Researcher: The surface this nanobody covers is one face of a helix, with a nearby strand and loop, on an archaeal sigma 54 modulation protein/ribosomal protein S30EA, or possibly one domain of it.

The target sequence is: MGKVNQKEFIKFVGIKEEDSFERSQAIAEGEKTFLKLKPIIKSETNLKVHVKAFEVEGRRKKYSVTSMLRSPDHFFEAKSEKWAFLEAVRDSLKTLELTVKRKMKR

The starting nanobody is: QVQLVESGGGLVRPGGSLRLSCAASGSTLSDISMGWYRQAPGKQRELVARILLNNDTVYADSVKGRFTISRDNAKNAVYLQMNSLKPEDTAVYYCNAFDYGLGFGYYWGQGTQVTVSS

Predicted starting complex, target first:
């Protein structure tokens, strides 16, 4: 019987209304980023990805994505806005990755 | 809630092979990513391999080319084929699942021992 580890998790908020294929891709991108960054952050870490969709002048939706990586000793955040859901997620995660690598380079 | 049961561990000589199996129950695999982690005595648990929700795979550098993860959705199971085993691969191997559905969270198996010794 396995135990639930609540201190290490990946959480997506605001993606319920997206296509199931795109949701799976977004979650996989988050998982890839988490797996890359976890060895750099040597403590229990969580990743949260918050997606907000909003209409701009009529019918077109724009996406604002905030990715946050948190551990007991560190907090990193990156934001992206794009017209495509997956582009916003990917860009936010890439920016987060670069931020973490730059700040933890020492 | 997701429950994970590992099997397939054992003692093998260097260069040998083992196949680990992990059966999941309590949720559907459509909302679950699964993988394998290992922990050697005195070391922290580390990622070995993972199948993501989009079926992409991730491997630790130390096992690339030697280990292969696969999934059987009909059986709610994942497998780790371990070839060219080295003494450094000796560890307890844990199945892990992350449930993005109703059971949200990480779930761990109890582990299976793999020992590679001459």
């Amino acid at each position: 019987m396995g135990k639930v580890n609540q201190k290490e998790f990946i959480k997506f908020v605001g993606i319920k209304e997206e296509d199931s294929f795109e949701r799976s891709q977004a979650i996989a991108e988050g998982e890839k980023t988490f797996l890359k960054l976890k060895p750099i952050i040597k403590s229990e870490t969580n990743l949260k990805v918050h997606v907000k969709a909003f209409e701009v002048e009529g019918r077109r939706k724009k996406y604002s994505v905030t990715s946050m990586l948190r551990s007991p000793d560190h907090f990193f955040e990156a934001k992206s806005e794009k017209w495509a859901f997956l582009e916003a997620v990917r860009d936010s995660l890439k920016t987060l990755e670069l931020t973490v690598k730059r700040k933890m380079k020492r | 809630q997701v429950q994970l049961v590992e099997s397939g561990g054992g003692l093998v000589r260097p260069g040998g092979s083992l196949r680990l199996s992990c059966a999941a129950s309590g949720s559907t695999l459509s909302d679950i990513s699964m993988g394998w982690y290992r922990q050697a005595p005195g070391k922290q648990r580390e990622l070995v391999a993972r199948i993501l929700l989009n079926n992409d795979t991730v491997y630790a550098d130390s096992v690339k080319g030697r280990f292969t993860i696969s999934r059987d959705n009909a059986k709610n199971a994942v497998y780790l084929q371990m070839n060219s085993l080295k003494p450094e691969d000796t560890a307890v191997y844990y199945c892990n699942a992350f449930d993005y559905g109703l059971g949200f969270g990480y779930y761990w198996g109890q582990g299976t021992q793999v020992t590679v010794s001459s």

Modeller: Every structure and outcome here is computed, and none is measured. Numbering runs sequentially along each chain, without an antibody scheme. The nanobody's CDR2 lies along the target helix, from S24 to L35, while CDR3 reaches from that helix to the strand around the target's I10. Mutations always refer to the nanobody, and each variant is compared with the baseline, the best design so far.

Researcher: What does D56A/Y100G do, in CDR2 and CDR3?

Modeller: It comes out behind in the prediction. D56 forms a salt bridge with the target's K32, while Y100 lies against its I27 and hydrogen-bonds to its E31. Alanine makes no lasting contact, glycine only grazes I27, and the pose shifts. Either loss could be responsible.

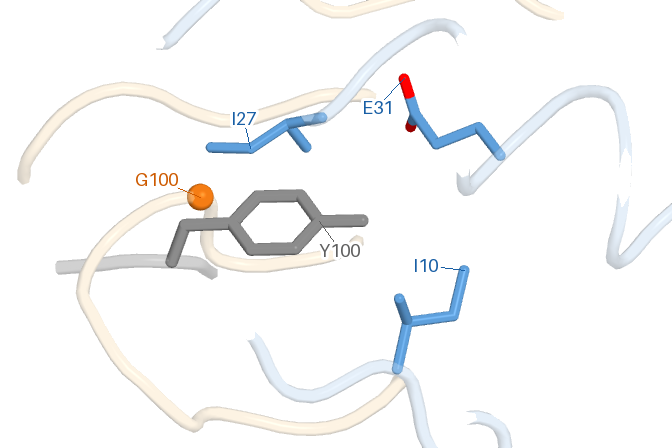
Y100G beside the target's I10, I27 and E31, with the old side chain gray, the new one orange and target residues blue. Dashes in these pictures mark polar contacts in a single prediction; the text follows the consensus of the predictions, so the two can differ.

Researcher: And L52W, in CDR2?

Modeller: The modelled interface deteriorates sharply. L52 nestles among A28, E31 and K32 on the target helix, and with tryptophan the nanobody has no reliable placement. Alanine's tiny side chain lets a partner approach closely, so I infer that leucine fits a space that cannot take a large ring.

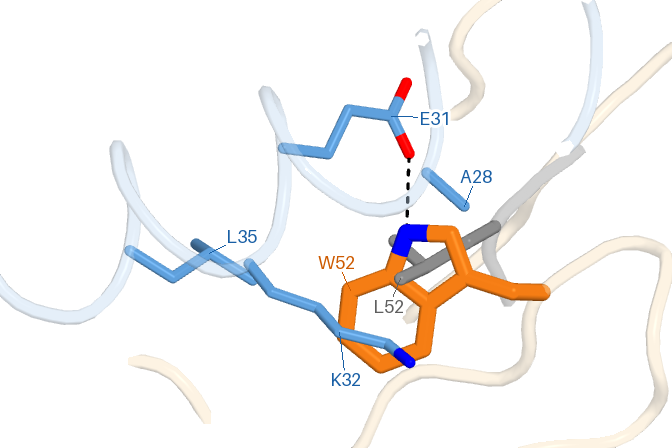
L52W with the target's A28, E31, K32 and L35.

Researcher: What about its neighbour, L53I?

Modeller: That is superior by the score and becomes the baseline. Leucine touches the target's S24 and I27. Isoleucine keeps those, adds A28, and gains a hydrogen bond from its backbone to the target's E31. The two are equal in size, but isoleucine branches nearer the backbone, which may seat the loop better against the helix.

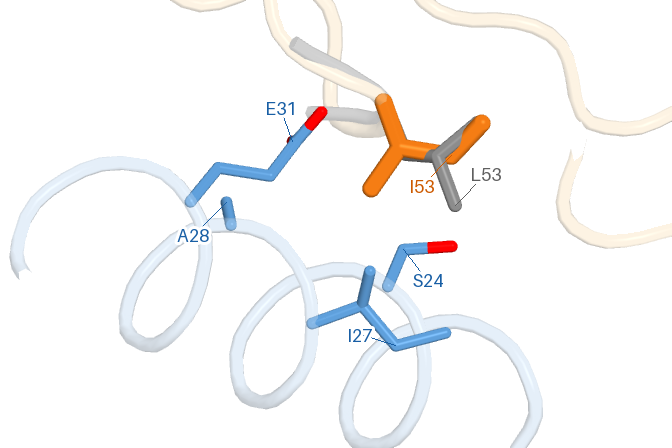
L53I with the target's S24, I27, A28 and E31.

Researcher: How does L52Q/Y100M fare?

Modeller: It falls far behind in the prediction, and its pose is uncertain. Glutamine puts a polar group where leucine meets the helix. Methionine cannot reproduce Y100's hydrogen bond to the target's E31, and replaces a ring that now touches the target's I10 as well as I27. The effects cannot be separated.

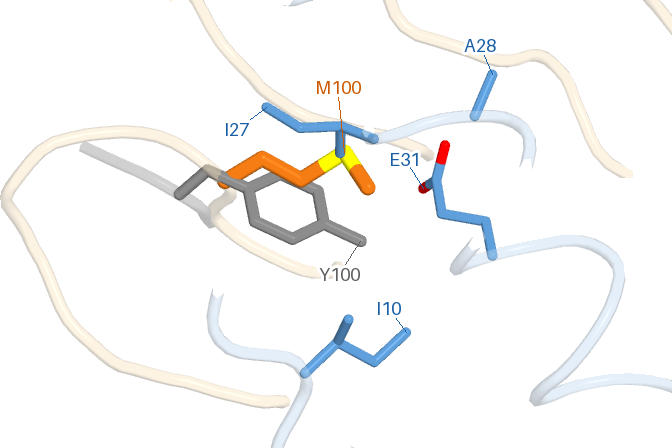
Y100M, overlaid on the baseline pose, with the target's I10, I27, A28 and E31.

Researcher: Suppose L52W is paired with G105W in CDR3?

Modeller: The variant is greatly inferior by the score. G105 only brushes the target's V4, and the new contacts cannot be read because no dependable complex emerges. L52W does similar damage alone, so this says little about position 105.

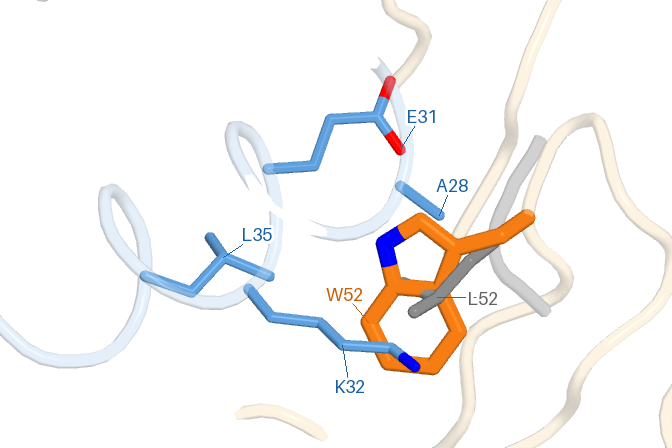
L52W beside the target's A28, E31, K32 and L35.

Researcher: What happens with L29V/F98R, in CDR1 and CDR3?

Modeller: The score is about level, and the baseline stays. Neither residue at 29 keeps contact with the target. F98 rests against the target's F9 and I10, whereas arginine retains I10 and forms salt bridges with the target's E8 and E31. Y100 also reaches the target's F12. Charge pairing may roughly repay the lost aromatic contact, since burying charges has its own cost.

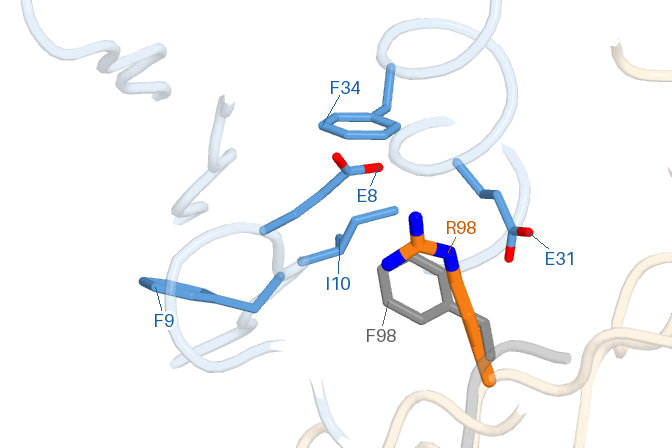
F98R with the target's E8, F9, I10, E31 and F34.

Researcher: And F104T/Y107R, both in CDR3?

Modeller: The modelled interface deteriorates. F104 spreads across the target's F9, I10 and K11, but the smaller threonine reaches only F9. Arginine at 107 keeps the target's V4 and loses G2. Y106 picks up the target's F34, which does not make up the difference. Reduced coverage of the strand is a plausible cause, though it is not isolated.

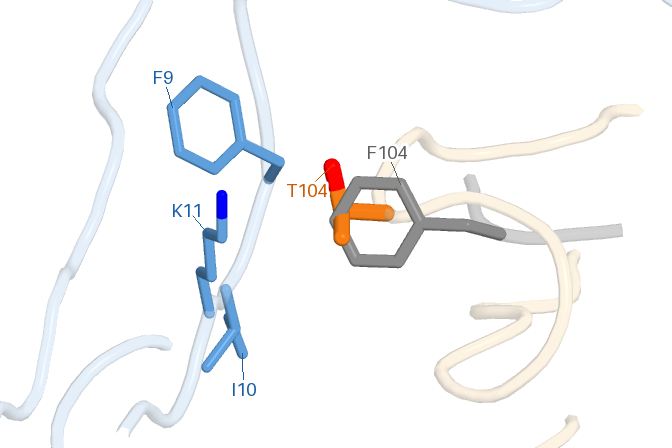
F104T with the target's F9, I10 and K11.

Researcher: What about S33D in CDR1, as part of S33D/F104K/Y106F?

Modeller: That comes out well behind in the prediction, with no trustworthy pose. S33 hydrogen-bonds to the target's E31, so aspartate would bring like charges together. Lysine would replace a ring with a positive charge near the target's K11. Y106 makes only glancing contacts, making its lost hydroxyl a less obvious suspect.

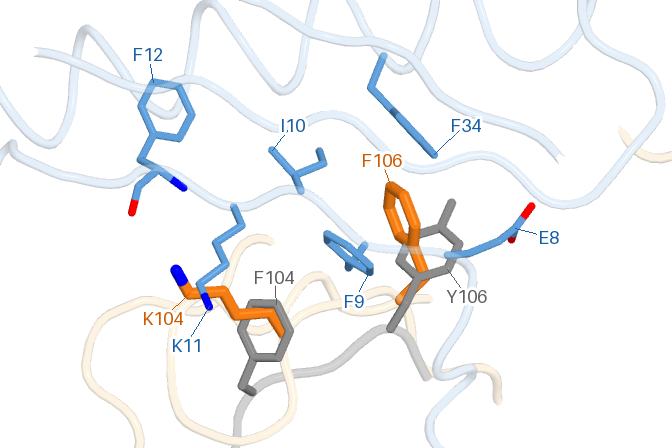
Y106F and F104K, overlaid on the baseline pose, with the target's E8, F9, I10, K11, F12 and F34.

Researcher: How about S33Q/D56G/Y100D?

Modeller: By the score it is far inferior, and the docking becomes unreliable. Glutamine lengthens a short hydrogen-bond partner of the target's E31, aspartate puts a negative charge near that same glutamate, and glycine removes the salt bridge to the target's K32. Any of these could contribute.

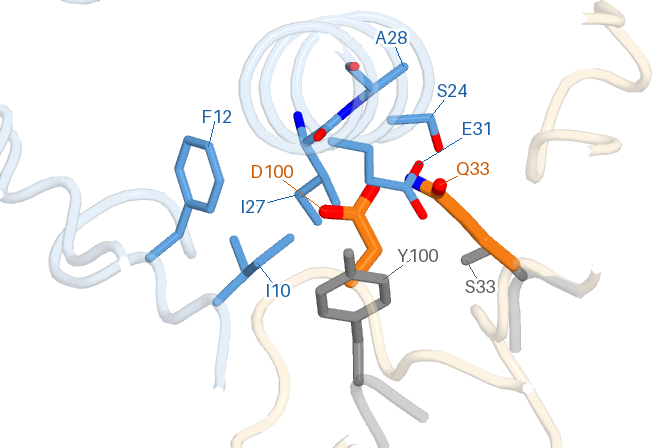
Y100D and S33Q, overlaid on the baseline pose, with the target's I10, F12, S24, I27, A28 and E31.

Researcher: What does I53R/Y106E give?

Modeller: A large deterioration of the modelled interface, leaving the pose unresolved. Arginine puts a long, charged chain where isoleucine fits against the target's S24, I27 and A28. Glutamate replaces a tyrosine that only skims the target. I suspect position 53 more, because its contacts are closer.

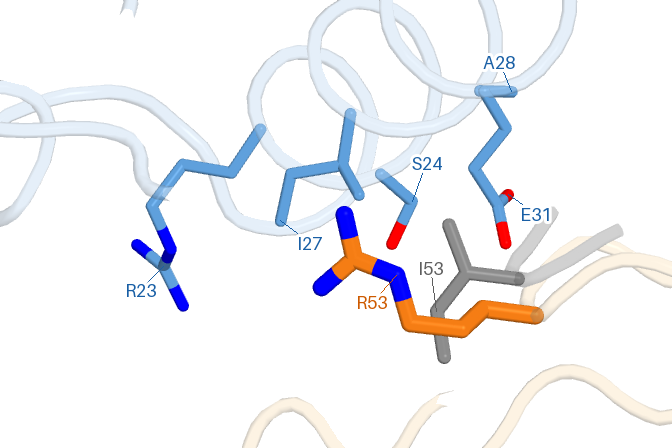
I53R, overlaid on the baseline pose, with the target's R23, S24, I27, A28 and E31.

Researcher: And R50E/L52F/N54R, all in CDR2?

Modeller: The prediction puts it far behind, without a settled pose. R50, salt-bridged to the target's E31 in the starting design, now sits loosely beside it, and glutamate there could repel it. Phenylalanine may crowd position 52. Arginine displaces the compact N54, which hydrogen-bonds to the target's Q25. No single mutation can be blamed.

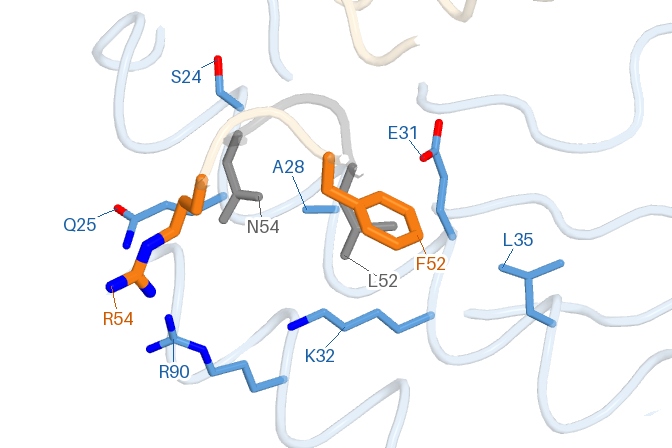
L52F and N54R with the target's S24, Q25, A28, E31, K32, L35 and R90.

Researcher: What about F98W/Y100H in CDR3?

Modeller: The modelled interface improves, and both mutations are carried forward. Tryptophan gives up the target's F9, keeps I10, and extends to E31, F34 and L35, linking strand to helix. Histidine preserves tyrosine's contacts with the target's I10 and I27 and its hydrogen bond to E31. The pose shifts, and the nanobody's Y107 and Q110 leave the target's N-terminus. The broader reach of W98 is an attractive explanation, but the gain belongs to the pair.

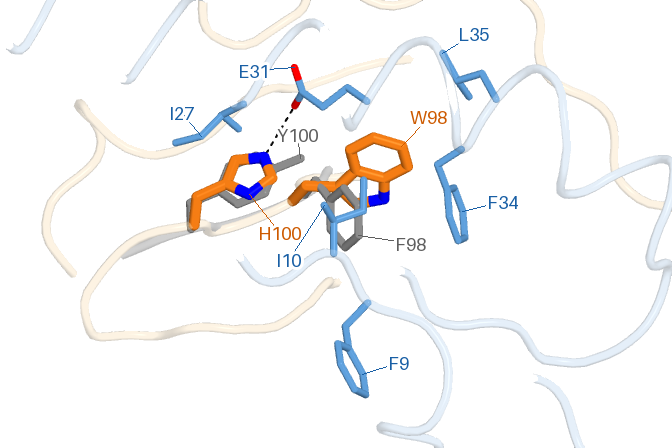
Y100H and F98W with the target's F9, I10, I27, E31, F34 and L35.

Researcher: How does D56G/G105I/Y106M compare?

Modeller: It is much inferior by the score, and no credible pose is found. The salt bridge from D56 to the target's K32 is removed, as is the ring of Y106, now against the target's E8. G105 has no stable contact, but glycine permits backbone shapes that isoleucine resists, so CDR3 itself might be distorted.

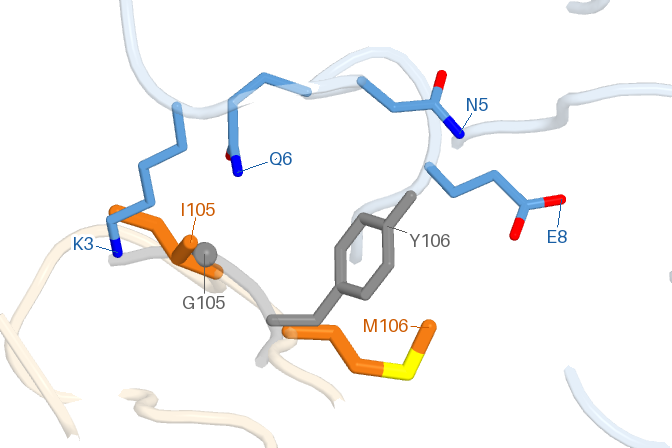
Y106M and G105I, overlaid on the baseline pose, with the target's K3, N5, Q6 and E8.

Researcher: And the smaller side chains of L52V/F104L?

Modeller: They come out behind in the prediction. Valine still touches the target's A28 and E31 but falls short of K32. At 104, phenylalanine meets the target's F9 and K11, while leucine only grazes F9. D56 gains contact with K32, but I53 no longer nestles against E31 and W98 loses the target's L35. Both replacements seem to underfill their sites.

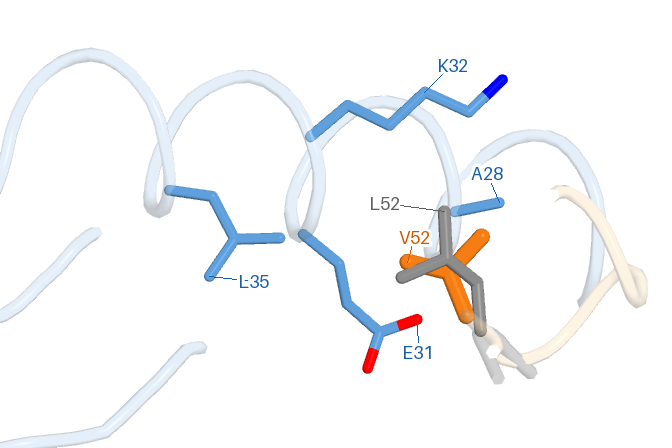
L52V with the target's A28, E31, K32 and L35.

Researcher: What comes of F104Y/Y106E/Y107D?

Modeller: It comes out ahead in the prediction and becomes the baseline. Tyrosine at 104 loses the target's F9, stays against K11, and adds a hydrogen bond to the backbone of the target's F12. Glutamate at 106 trades contact with the target's E8 for light touches on Q6 and F9, and neither residue at 107 engages the target. The new hydrogen bond may explain the gain, though the added negative charges could matter too. Y106E is tolerated here, which strengthens my earlier suspicion of I53R.

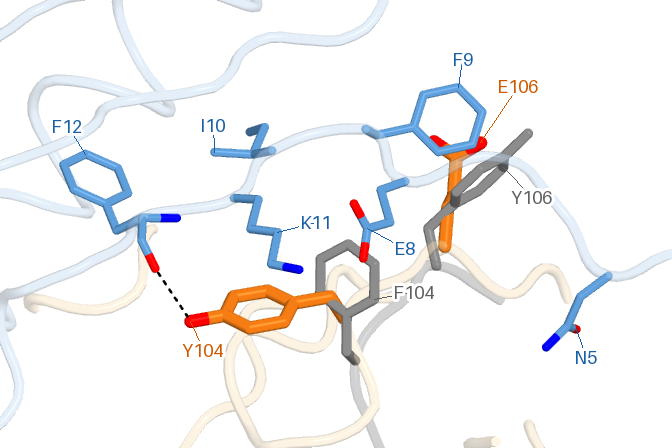
F104Y and Y106E with the target's N5, E8, F9, I10, K11 and F12.

Researcher: What about S33N/I53L/N54H?

Modeller: The modelled interface deteriorates severely, and the nanobody's placement becomes doubtful. S33 and the backbone of I53 both hydrogen-bond to the target's E31, and N54 does so to its Q25. Larger or differently branched side chains could disturb these bonds, but this variant cannot show which mutation matters.

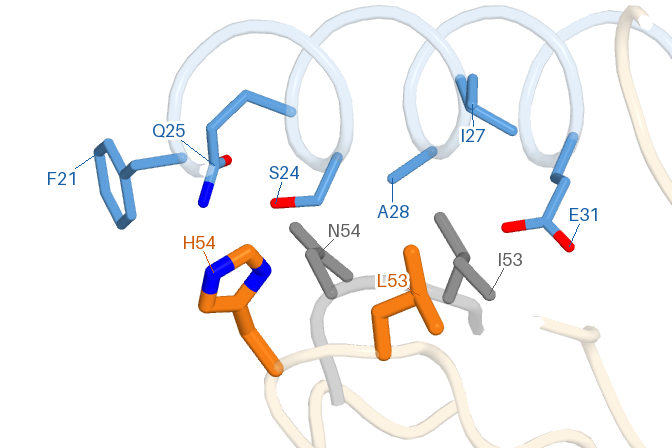
I53L and N54H, overlaid on the baseline pose, with the target's F21, S24, Q25, I27, A28 and E31.

Researcher: And I53L alone?

Modeller: It is far inferior by the score. Isoleucine fits against the target's S24, I27, A28 and E31, and restoring leucine leaves no reliable pose. That could by itself account for the previous result. Leucine does give a pose in the starting design, so the preference for isoleucine seems stronger with the altered CDR3. The contacts do not explain why.

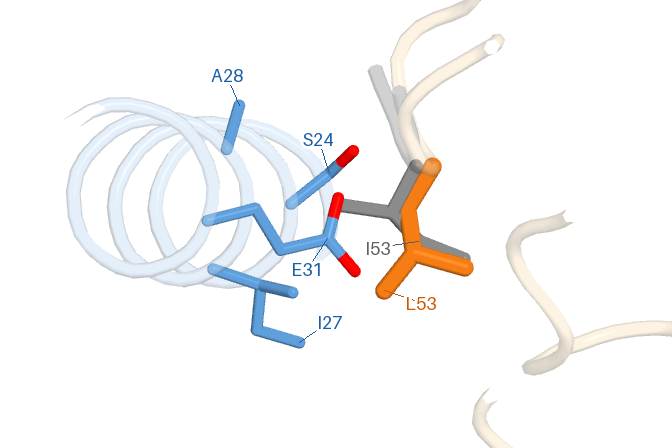
I53L with the target's S24, I27, A28 and E31.

Researcher: What does N54D do?

Modeller: It lands behind in the prediction. Asparagine touches the target's S24, Q25 and A28 and hydrogen-bonds to Q25, while aspartate retains only A28. Their shapes are nearly identical, so the likely cause is chemical: aspartate lacks the amide's hydrogen-bond donor and carries a charge that is costly to bury.

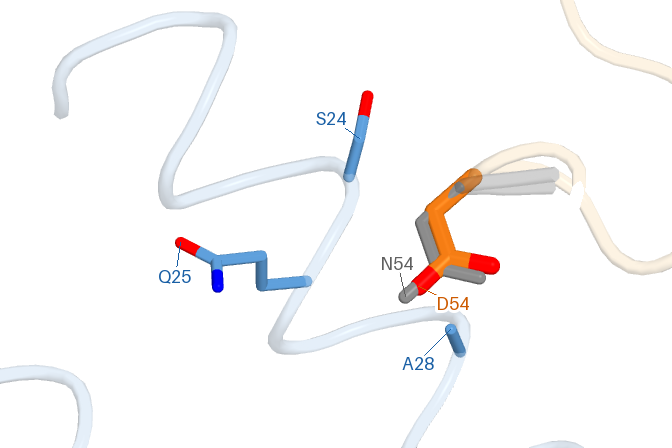
N54D with the target's S24, Q25 and A28.

Researcher: And L52Y/N54H/E106W?

Modeller: The modelled interface deteriorates greatly, with no convincing pose. Tyrosine puts a ring in leucine's place on the target helix, histidine replaces the amide that bonds to the target's Q25, and tryptophan adds bulk at a lightly engaged position. The result is consistent with crowding at 52, without proving it.

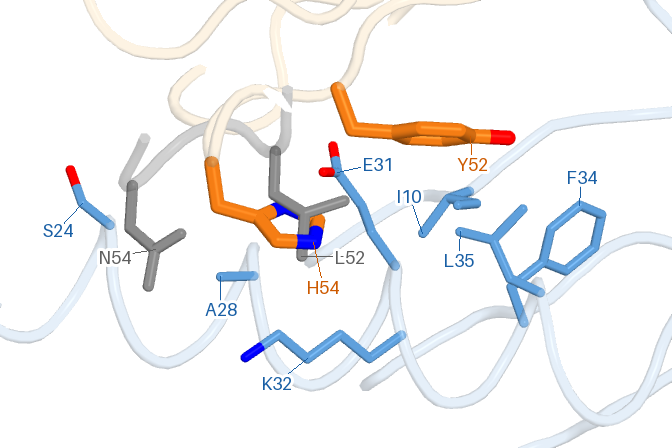
L52Y and N54H with the target's I10, S24, A28, E31, K32, F34 and L35.

Researcher: Which design is best overall?

Modeller: The one carrying L53I/F98W/Y100H/F104Y/Y106E/Y107D. It comes out far ahead of the start in the prediction, and its interface is modelled with confidence.

Its sequence is: QVQLVESGGGLVRPGGSLRLSCAASGSTLSDISMGWYRQAPGKQRELVARILINNDTVYADSVKGRFTISRDNAKNAVYLQMNSLKPEDTAVYYCNAWDHGLGYGEDWGQGTQVTVSS

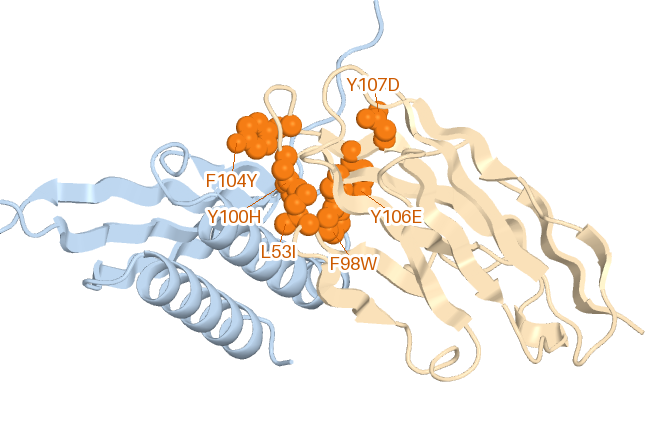
The final complex, with the target pale blue, the nanobody pale orange and side chains that differ from the start as orange spheres.

Researcher: So what does this target want from a binder?

Modeller: The predictions favor a close fit along the helix, organized around the target's E31, which takes hydrogen bonds from the nanobody's S33, H100 and the backbone of I53. They favor leucine at 52 and isoleucine at 53 over the target's A28, a neutral amide at 54 for its Q25, and probably aspartate at 56 for its K32. The nanobody's L47, R50 and V58 cover the target's L35.

In CDR3, the favored combination is a broad ring at 98 spanning strand and helix, a hydrogen-bonding ring at 100, and tyrosine at 104 reaching the backbone of the target's F12. The peripheral positions 106 and 107 can accept acidic residues.

The clearest things to avoid, by the predictions, are tryptophan at 52, leucine at 53 and aspartate at 54. Evidence from combined mutations also argues against other replacements at 52, non-aromatic residues at 100 or 104, and negative charges next to the target's E31.